The starting design was an antibody Fv set against an anti-sigma regulatory factor, a Ser/Thr protein kinase from Pseudonocardia.

Target sequence: MDTGNETRSAALHWHLPPAPAAVGLVRRRLDAALRERDVPDEAHEAVLLVANELAANAVEHGEGSVDVDATFSDGSVRIAVRDASADPPRLRSPSPSSLRGRGLLVVDSLATRWNWSTDGAGKTVWAEVPTDRALDGAAQRP

Starting design: VH: EVKLVESGPELKKPGETVKISCKASGFTFTAYFINWVKQAPGKGLKWMGWIDTKTGKPTYADDFKGRFAFSLETSASTAYLQINNLKNEDTATYFCARPPGGRGAGEYWGQGTTLTVSS VL: DIVMTQAPATLSVTPGDRVSLSCRASQSIDIMVYWYQQKSHESPRLLLKYAFIPMSGIPSRFSGSGSGSDFTLTINSVEPEDVGMYYCQNIYSLPRTFGGGTKLEIK

The predicted pose of the binder on its target:
């Protein structure tokens, strides 16, 4: 087994406790994977922002452990975050005291597509983010 | 510039088949769902479904399960709507659309393809 | 399926009027509603995402409000070019149903 391959693999998986520290860990691991792939700065930042908001949503609103998958393909990465809550993610009007509604609106602005699904035991919220801005030119604007 | 250009108007008889094209440009075709929307003359918008351009998997609203088929020609950045066994009630304008940020029917719309089905 | 009910079916106004168009969902859908304008013989135009977020280039006279099951599109001062159909769309779940539309016309 090659720990060096973990960041070069097309698919990465992390199983994390439902704690705020998990968000930082996801960011650090994705940061390393994006650097290894020489992802351009703007796309790099967008991926990290999206991953941060998805992970934070799972920690703040979810239950049980948090599973994160990052799948790289054809100029994009799919970030999927699973938690044990079957409740749909909240996307309510931003409130003065809450950032979670704003967080998923940030995902909406940076992802080319995103959605969620449930399987009765939990929910997965996923987003696809471009990693090669040059291929789409001006078509992809956050 | 994001563009969706649909094929031209169709005049058909009941029982025939039509295939409407939607050619995309200005964006990564496989990064977005393509939606299809029907508008019968004088009527509102009706969501028909969408196709996942990465996998080719279509999703249809209940009223469009059957005679309707979505497909792709990914190498040509083109989505297709096929309607088999045409009926007079299929007379409508058909739009293709690309949604914003991954949800909804569309931020960018084709110009619409007018289909007339008459005896 | 989520049913989106729009009211009124037709709204006749004078330029300069403040108008409100109603959209009701058959269940709570948070802010998961898009609003569209469609002028005669044109493709629809996305006005607002998520009940209240304007798309780039949308005039400031258009605004939206609501969450849960009741949503409102407001035009503060109607202009003649605003004539057309207005649709809301459920984006909470599949199918992505549209409302029946509200026709805005000038008296």
């Amino acid at each position: 087994m090659d720990t060096g391959n973990e960041t070069r693999s097309a698919a990465l998986h992390w199983h994390l406790p439902p704690a705020p520290a998990a968000v930082g860990l996801v960011r650090r691991r994705l940061d390393a994977a994006l650097r290894e792939r020489d992802v351009p700065d703007e796309a790099h930042e967008a991926v990290l922002l999206v991953a941060n908001e998805l992970a934070a949503n799972a920690v703040e609103h979810g239950e049980g452990s948090v599973d994160v998958d990052a799948t790289f393909s054809d100029g994009s990465v799919r970030i999927a975050v699973r938690d044990a809550s079957a409740d749909p993610p909240r996307l309510r009007s931003p409130s003065p005291s809450s950032l979670r509604g704003r967080g998923l609106l940030v995902v909406d602005s940076l992802a080319t597509r995103w959605n969620w699904s449930t399987d009765g035991a939990g929910k997965t919220v996923w987003a696809e983010v471009p990693t090669d801005r040059a291929l789409d030119g001006a078509a992809q604007r956050p | 510039e994001v563009k969706l250009v649909e094929s031209g108007p169709e005049l058909k008889k009941p029982g025939e088949t039509v295939k409407i094209s939607c050619k995309a440009s200005g964006f990564t075709f496989t990064a977005y769902f393509i939606n299809w929307v029907k508008q019968a003359p004088g009527k509102g918008l009706k969501w028909m479904g969408w196709i996942d351009t990465k996998t080719g998997k279509p999703t249809y609203a209940d009223d469009f399960k059957g005679r309707f088929a979505f497909s792709l020609e990914t190498s040509a950045s083109t989505a297709y709507l096929q309607i088999n066994n045409l009926k007079n009630e299929d007379t409508a304008t058909y739009f293709c659309a690309r949604p914003p940020g991954g949800r909804g029917a569309g931020e960018y719309w084709g110009q619409g393809t007018t289909l007339t089905v008459s005896s | 399926d989520i049913v989106m009910t729009q009211a009124p079916a037709t709204l006749s106004v004078t330029p300069g009027d403040r108008v409100s168009l109603s959209c009701r969902a058959s269940q709570s859908i948070d802010i998961m509603v898009y609003w569209y304008q469609q002028k005669s013989h044109e493709s629809p135009r996305l006005l607002l995402k998520y009940a209240f977020i304007p798309m780039s280039g949308i005039p400031s006279r258009f605004s939206g409000s609501g969450s849960g099951s009741d949503f409102t599109l407001t035009i503060n001062s109607v202009e003649p070019e605003d004539v057309g159909m207005y649709y809301c769309q459920n984006i909470y779940s599949l199918p992505r149903t549209f409302g029946g539309g509200t026709k805005l016309e000038i008296k």

Its contacts and all effects on binding described here were informed estimates from structure prediction, not measurements. Numbering runs sequentially along each chain. Binder residues are marked heavy or light, and the rest belong to the target.

The heavy chain lay against the target strand running from T112 to W116. Heavy F33 rested on R113, heavy D52 formed a salt bridge with it, and heavy R103 reached W114 and N115. The light chain covered the loop around L91 and the helix bearing L105 and D108, where light K49 made another salt bridge. Each round altered the template, the best design up to that point.

The first round changed A to K at heavy position 31, in CDR-H1. The alanine had rested against target T112 and hydrogen-bonded to it through its own backbone. Per the model, the mutation probably impaired recognition severely, and it was discarded. No reliable pose emerged, so the cause was uncertain, though a long, charged side chain may have fitted badly beside a strand carrying R113.

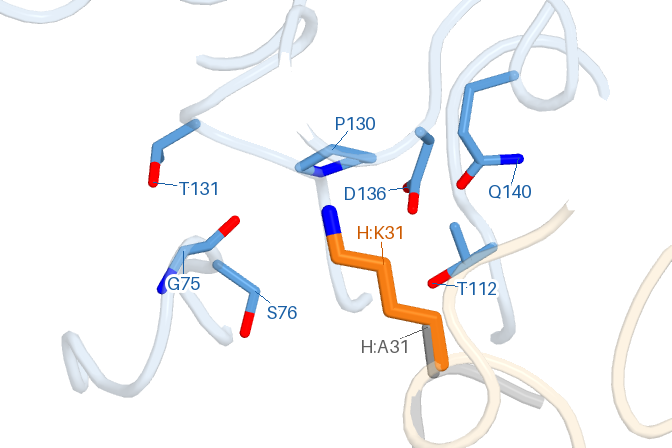
A to K at heavy position 31, laid onto the template's pose near target T112, P130 and T131, with the old side chain gray, the new one orange and target residues blue. Dashes in these pictures mark polar contacts in a single prediction; only those that persist from model to model count as bonds in the text.

Round two combined Y to R at light position 50 with Y to H at light position 92. Light Y50 had lain against target L91, L105 and D108, hydrogen-bonding to the aspartate, while light Y92 had covered P88. The prediction flagged the pair as far looser than the template, which stayed. The complex could not be placed with confidence. Both mutations disturbed ring contacts with nonpolar surface, and either could have been responsible.

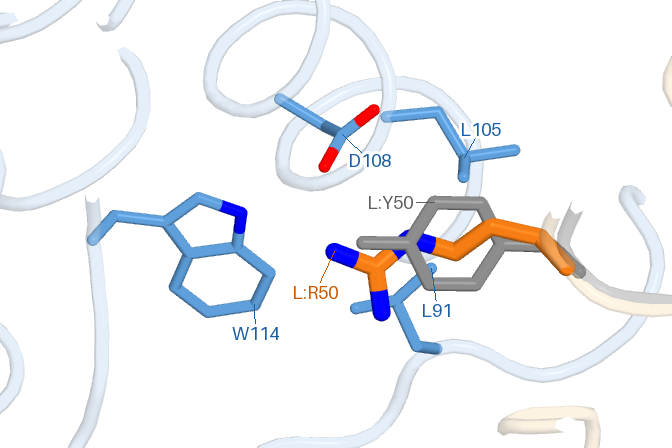
Y to R at light position 50, laid onto the template's pose beside target L91, L105, D108 and W114.

Round three changed M to Q at light position 32, in CDR-L1, where methionine had touched target L91 and W116. Predicted binding improved, and the variant became the template. Glutamine kept both contacts, and heavy G101 gained a backbone-to-backbone hydrogen bond with target W114. A polar side chain of similar length perhaps let the Fv settle differently, although its own contacts did not explain the gain.

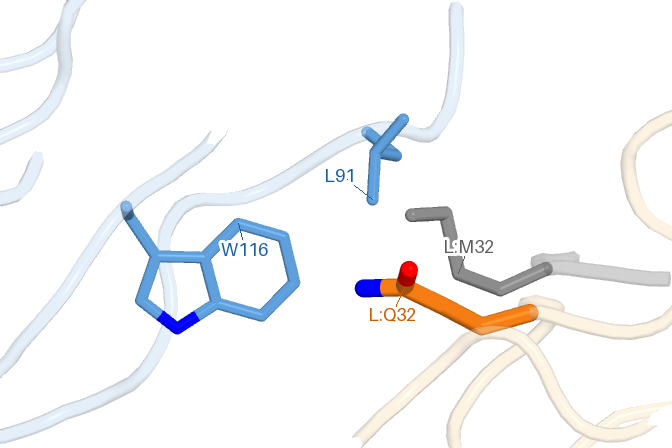
M to Q at light position 32, with target L91 and W116.

Round four changed Y to H at heavy position 32, whose ring had leaned on target T112. Placed in the template, the mutation shifted computed binding favorably and was kept. The backbone of heavy H32 now bonded to target R113, while the bond from heavy A31 to T112 disappeared. Light D30 also gained a hydrogen bond to the backbone of target L91. A smaller side chain plausibly allowed CDR-H1 to meet the strand in a better position.

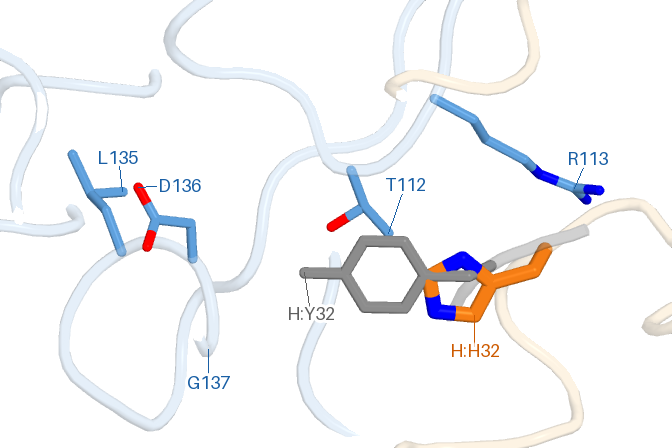
Y to H at heavy position 32, with target T112, R113 and D136.

Round five changed Q back to M at light position 32, where glutamine by then rested only on target L91. The model's reading was a probable loss in affinity, so glutamine stayed. Methionine touched both L91 and W116, and heavy R103 also reached W116. The extra nonpolar contact brought no net benefit, suggesting again that this spot suited a polar tip.

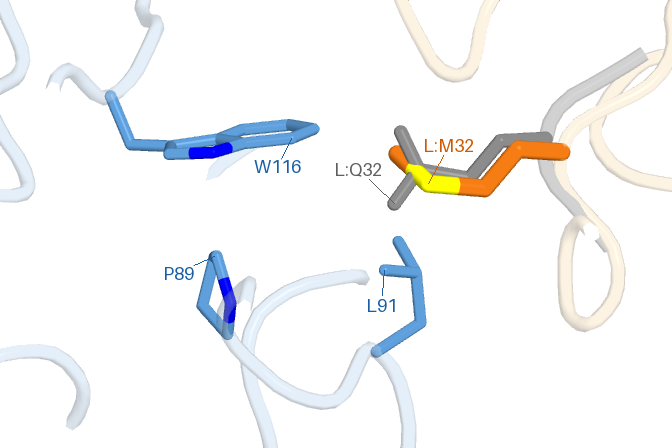
Q to M at light position 32, with target P89, L91 and W116.

Round six made three light-chain mutations: Q to F at position 32, Y to H at position 34 and F to E at position 52. The old residues had, respectively, rested on target L91, grazed D108 and lain against R92. Carrying all three, the binder was predicted to be greatly impaired, and the template stood. With no trustworthy pose, the damage could not be assigned to any one mutation.

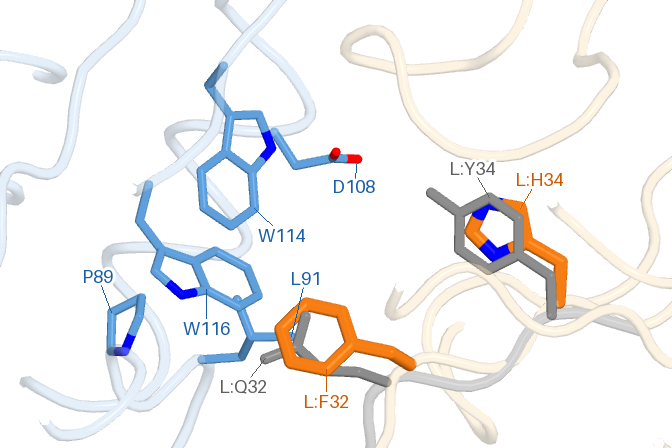
Q to F at light position 32 and Y to H at light position 34, with target L91, D108 and W116.

Round seven brought G to H at heavy position 101, P to Q at light position 54 and L to Q at light position 94. The glycine, in CDR-H3, had paired its backbone with that of target W114, while neither light residue had a lasting contact. According to the model, the set probably enhanced recognition, and all three were carried forward. Histidine preserved the backbone pairing, leaned on target D108 and hydrogen-bonded to the backbones of D108 and A111. The glutamines stayed clear of the target. A polar side chain reaching the end of the helix was the likeliest explanation, but it was not tested alone.

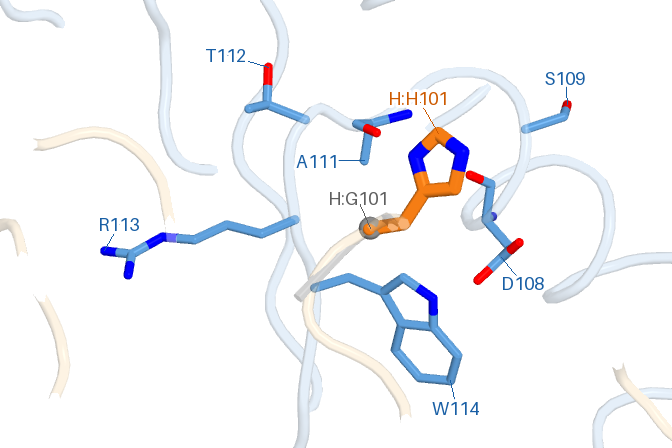
G to H at heavy position 101, with target D108, A111 and W114.

Round eight changed I to M at heavy position 34, which had no persistent contact with the target. The variant was flagged as probably far looser than the template and was dropped. Methionine made no steady contact either, but heavy K54 now pressed against target R113, bringing like charges together. Position 34 usually points into the antibody core, so the mutation may have disturbed the support for the neighboring loops.

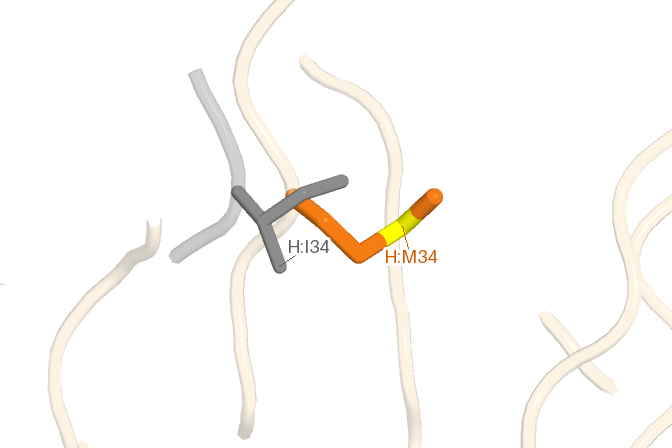
I to M at heavy position 34, with no target residue near enough to be drawn.

Round nine paired H to Q at heavy position 32 with I to M at light position 31. The histidine's backbone had bonded to target R113, and the isoleucine had touched L91 and L105. Modelled binding was essentially unchanged, and the template was retained. Glutamine kept the backbone bond, whereas methionine only brushed L91. The isoleucine's contacts seemed dispensable, unless the two mutations had offset each other.

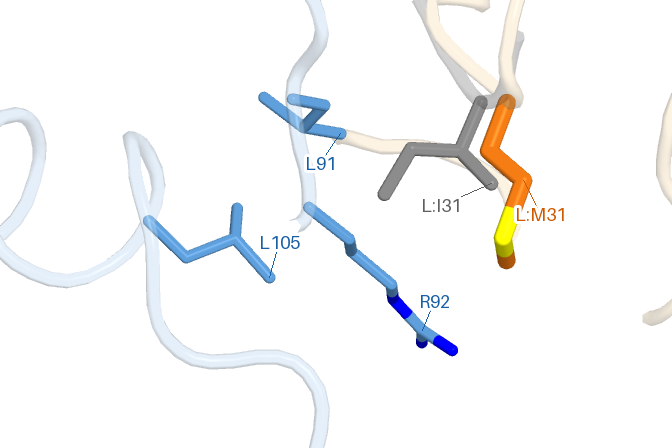
I to M at light position 31, with target L91, R92 and L105.

Round ten combined A to E at heavy position 31, F to E at heavy position 33 and Q to F at light position 32. Heavy A31 had skimmed target T112 and R113, and heavy F33 had lain on R113 and W126. Light Q32 had touched L91 and, in this template, hydrogen-bonded to the backbone of P89.

Together the mutations shifted predicted binding sharply for the worse, and none was kept. Heavy E31 remained peripheral, and heavy E33 scarcely reached R113 despite its opposite charge. Light F32 touched L91 and W116 but could not bond to P89, and light D30 lost its bond to L91. Losing the heavy-chain ring and these polar links could each have contributed.

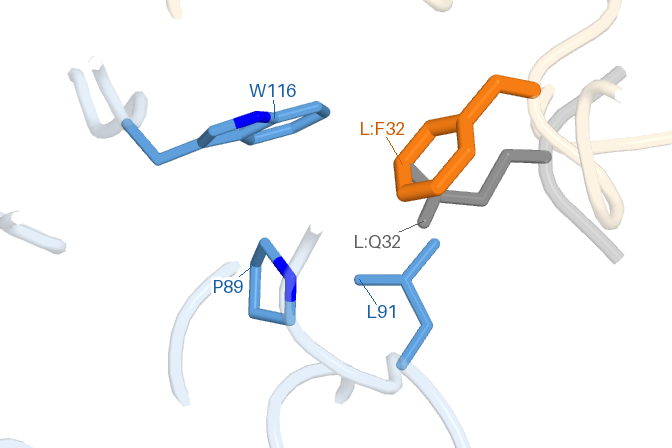
Q to F at light position 32, with target P89, L91 and W116.

Round eleven changed P to L at heavy position 99 and H to F at heavy position 101. The proline had no regular target contact, while the histidine had bonded to the backbones of target D108, A111 and W114. The computed reading was a large loss in affinity, and the template held. The pose moved, leaving heavy F101 only glancing contacts. Heavy H32 and F33 lost their hold on R113, and heavy R103 left W114. Phenylalanine lacks side-chain hydrogen-bonding groups, but removing the proline may also have reshaped CDR-H3.

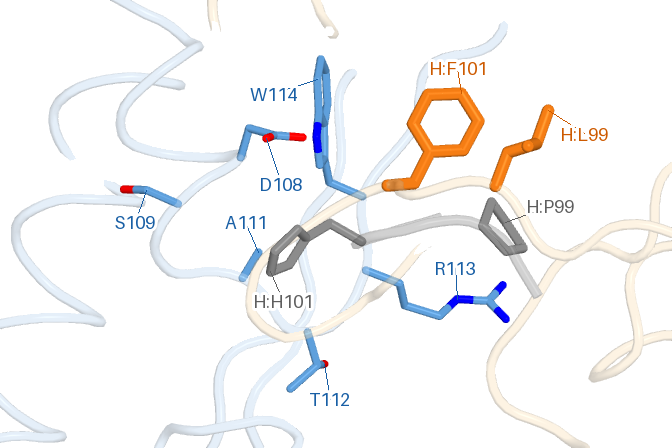
H to F at heavy position 101 and P to L at heavy position 99, with target D108, A111 and W114.

Round twelve changed Y to R at light position 50 alone. The tyrosine still spanned target L91, L105 and D108, with its hydrogen bond to D108. Carrying arginine, the binder was expected to be far weaker than the template, and the mutation was rejected. Again no dependable pose emerged, so this mutation could by itself have accounted for round two. A positive charge near D108 apparently could not replace a ring that both covered the leucines and bonded to the aspartate.

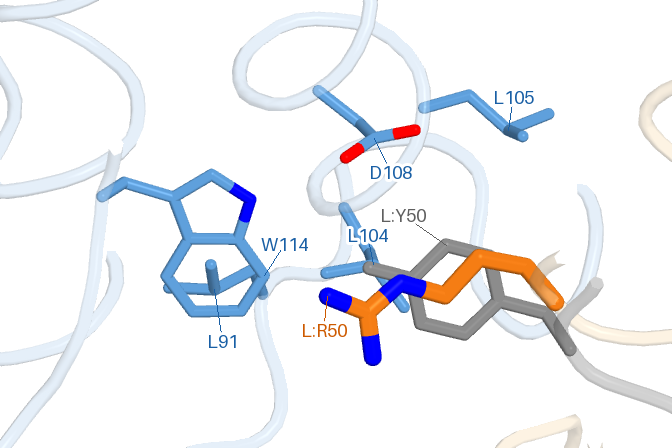
Y to R at light position 50, with target L91, L105 and D108.

Round thirteen isolated H to Q at heavy position 32, whose backbone had bonded to target R113. Per the model, recognition probably remained intact, and histidine stayed. Glutamine made the same bond, as suited an interaction that did not use the side chain. This also suggested that the light-chain mutation in round nine had been nearly neutral.

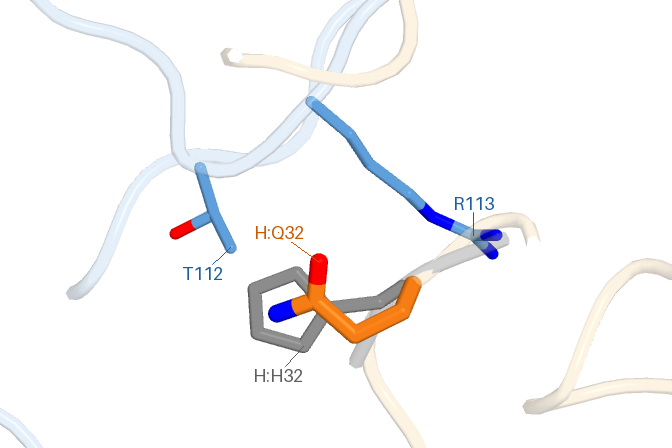
H to Q at heavy position 32, with target T112 and R113.

Round fourteen paired H to R at heavy position 101 with I to K at light position 31. The histidine had engaged target D108, A111 and W114, and the isoleucine had touched L91 and L105. The prediction flagged the pair as probably tighter than the template, and both were adopted. Arginine kept the histidine's contacts and added a hydrogen bond to the backbone of target S109, while lysine only grazed L91. Arginine's reach and hydrogen-bond donors plausibly suited the carbonyls exposed at the helix end, though the two mutations were never separated.

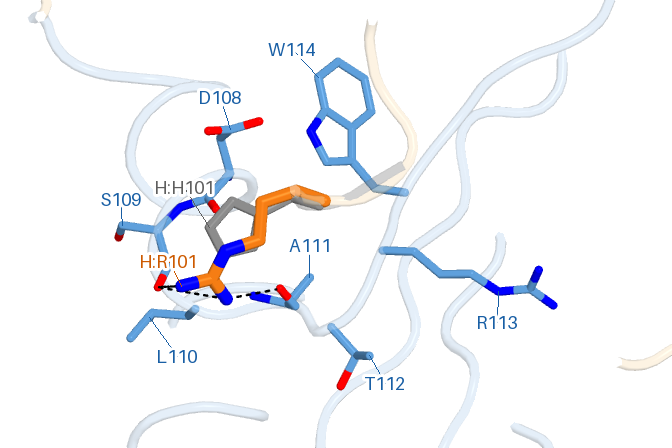
H to R at heavy position 101, with target D108, S109, A111 and W114.

That variant was the best overall, with a confidently modelled interface and far better predicted binding than the start. It carried heavy H32 and R101 together with light K31, Q32, Q54 and Q94.

Final design: VH: EVKLVESGPELKKPGETVKISCKASGFTFTAHFINWVKQAPGKGLKWMGWIDTKTGKPTYADDFKGRFAFSLETSASTAYLQINNLKNEDTATYFCARPPRGRGAGEYWGQGTTLTVSS VL: DIVMTQAPATLSVTPGDRVSLSCRASQSIDKQVYWYQQKSHESPRLLLKYAFIQMSGIPSRFSGSGSGSDFTLTINSVEPEDVGMYYCQNIYSQPRTFGGGTKLEIK

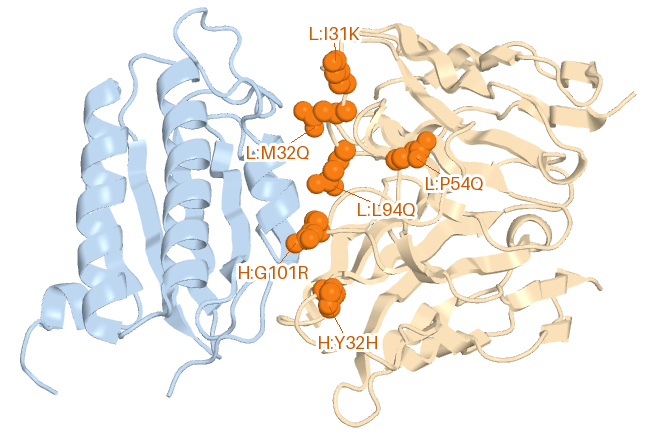
The whole final complex, with the target pale blue, the binder pale orange and side chains that differ from the start as orange spheres.

The predictions favored a binder that joined the target's strand, helix end and L91 loop through well-placed hydrogen bonds. At heavy 101 the better designs had histidine or arginine, bonding to the target backbone between D108 and A111 while the main chain paired with W114. Light 50 called for tyrosine across L91, L105 and D108. Light 32 did best with glutamine, able to reach the backbone of P89, and heavy 32 preferred histidine to tyrosine while accepting glutamine. The best design also retained heavy F33 and D52 at R113, heavy R103 at W114 and N115, light K49 at D108 and light Y92 on P88, though none was varied alone.

The predictions argued against lysine at heavy 31, methionine at heavy 34 or light 32, and arginine at light 50. Phenylalanine at light 32 or heavy 101, glutamate at heavy 33 and leucine at heavy 99 appeared only in poorly predicted combinations and warranted caution. Neither added nonpolar contact nor a nominally complementary charge was enough on its own to improve predicted binding.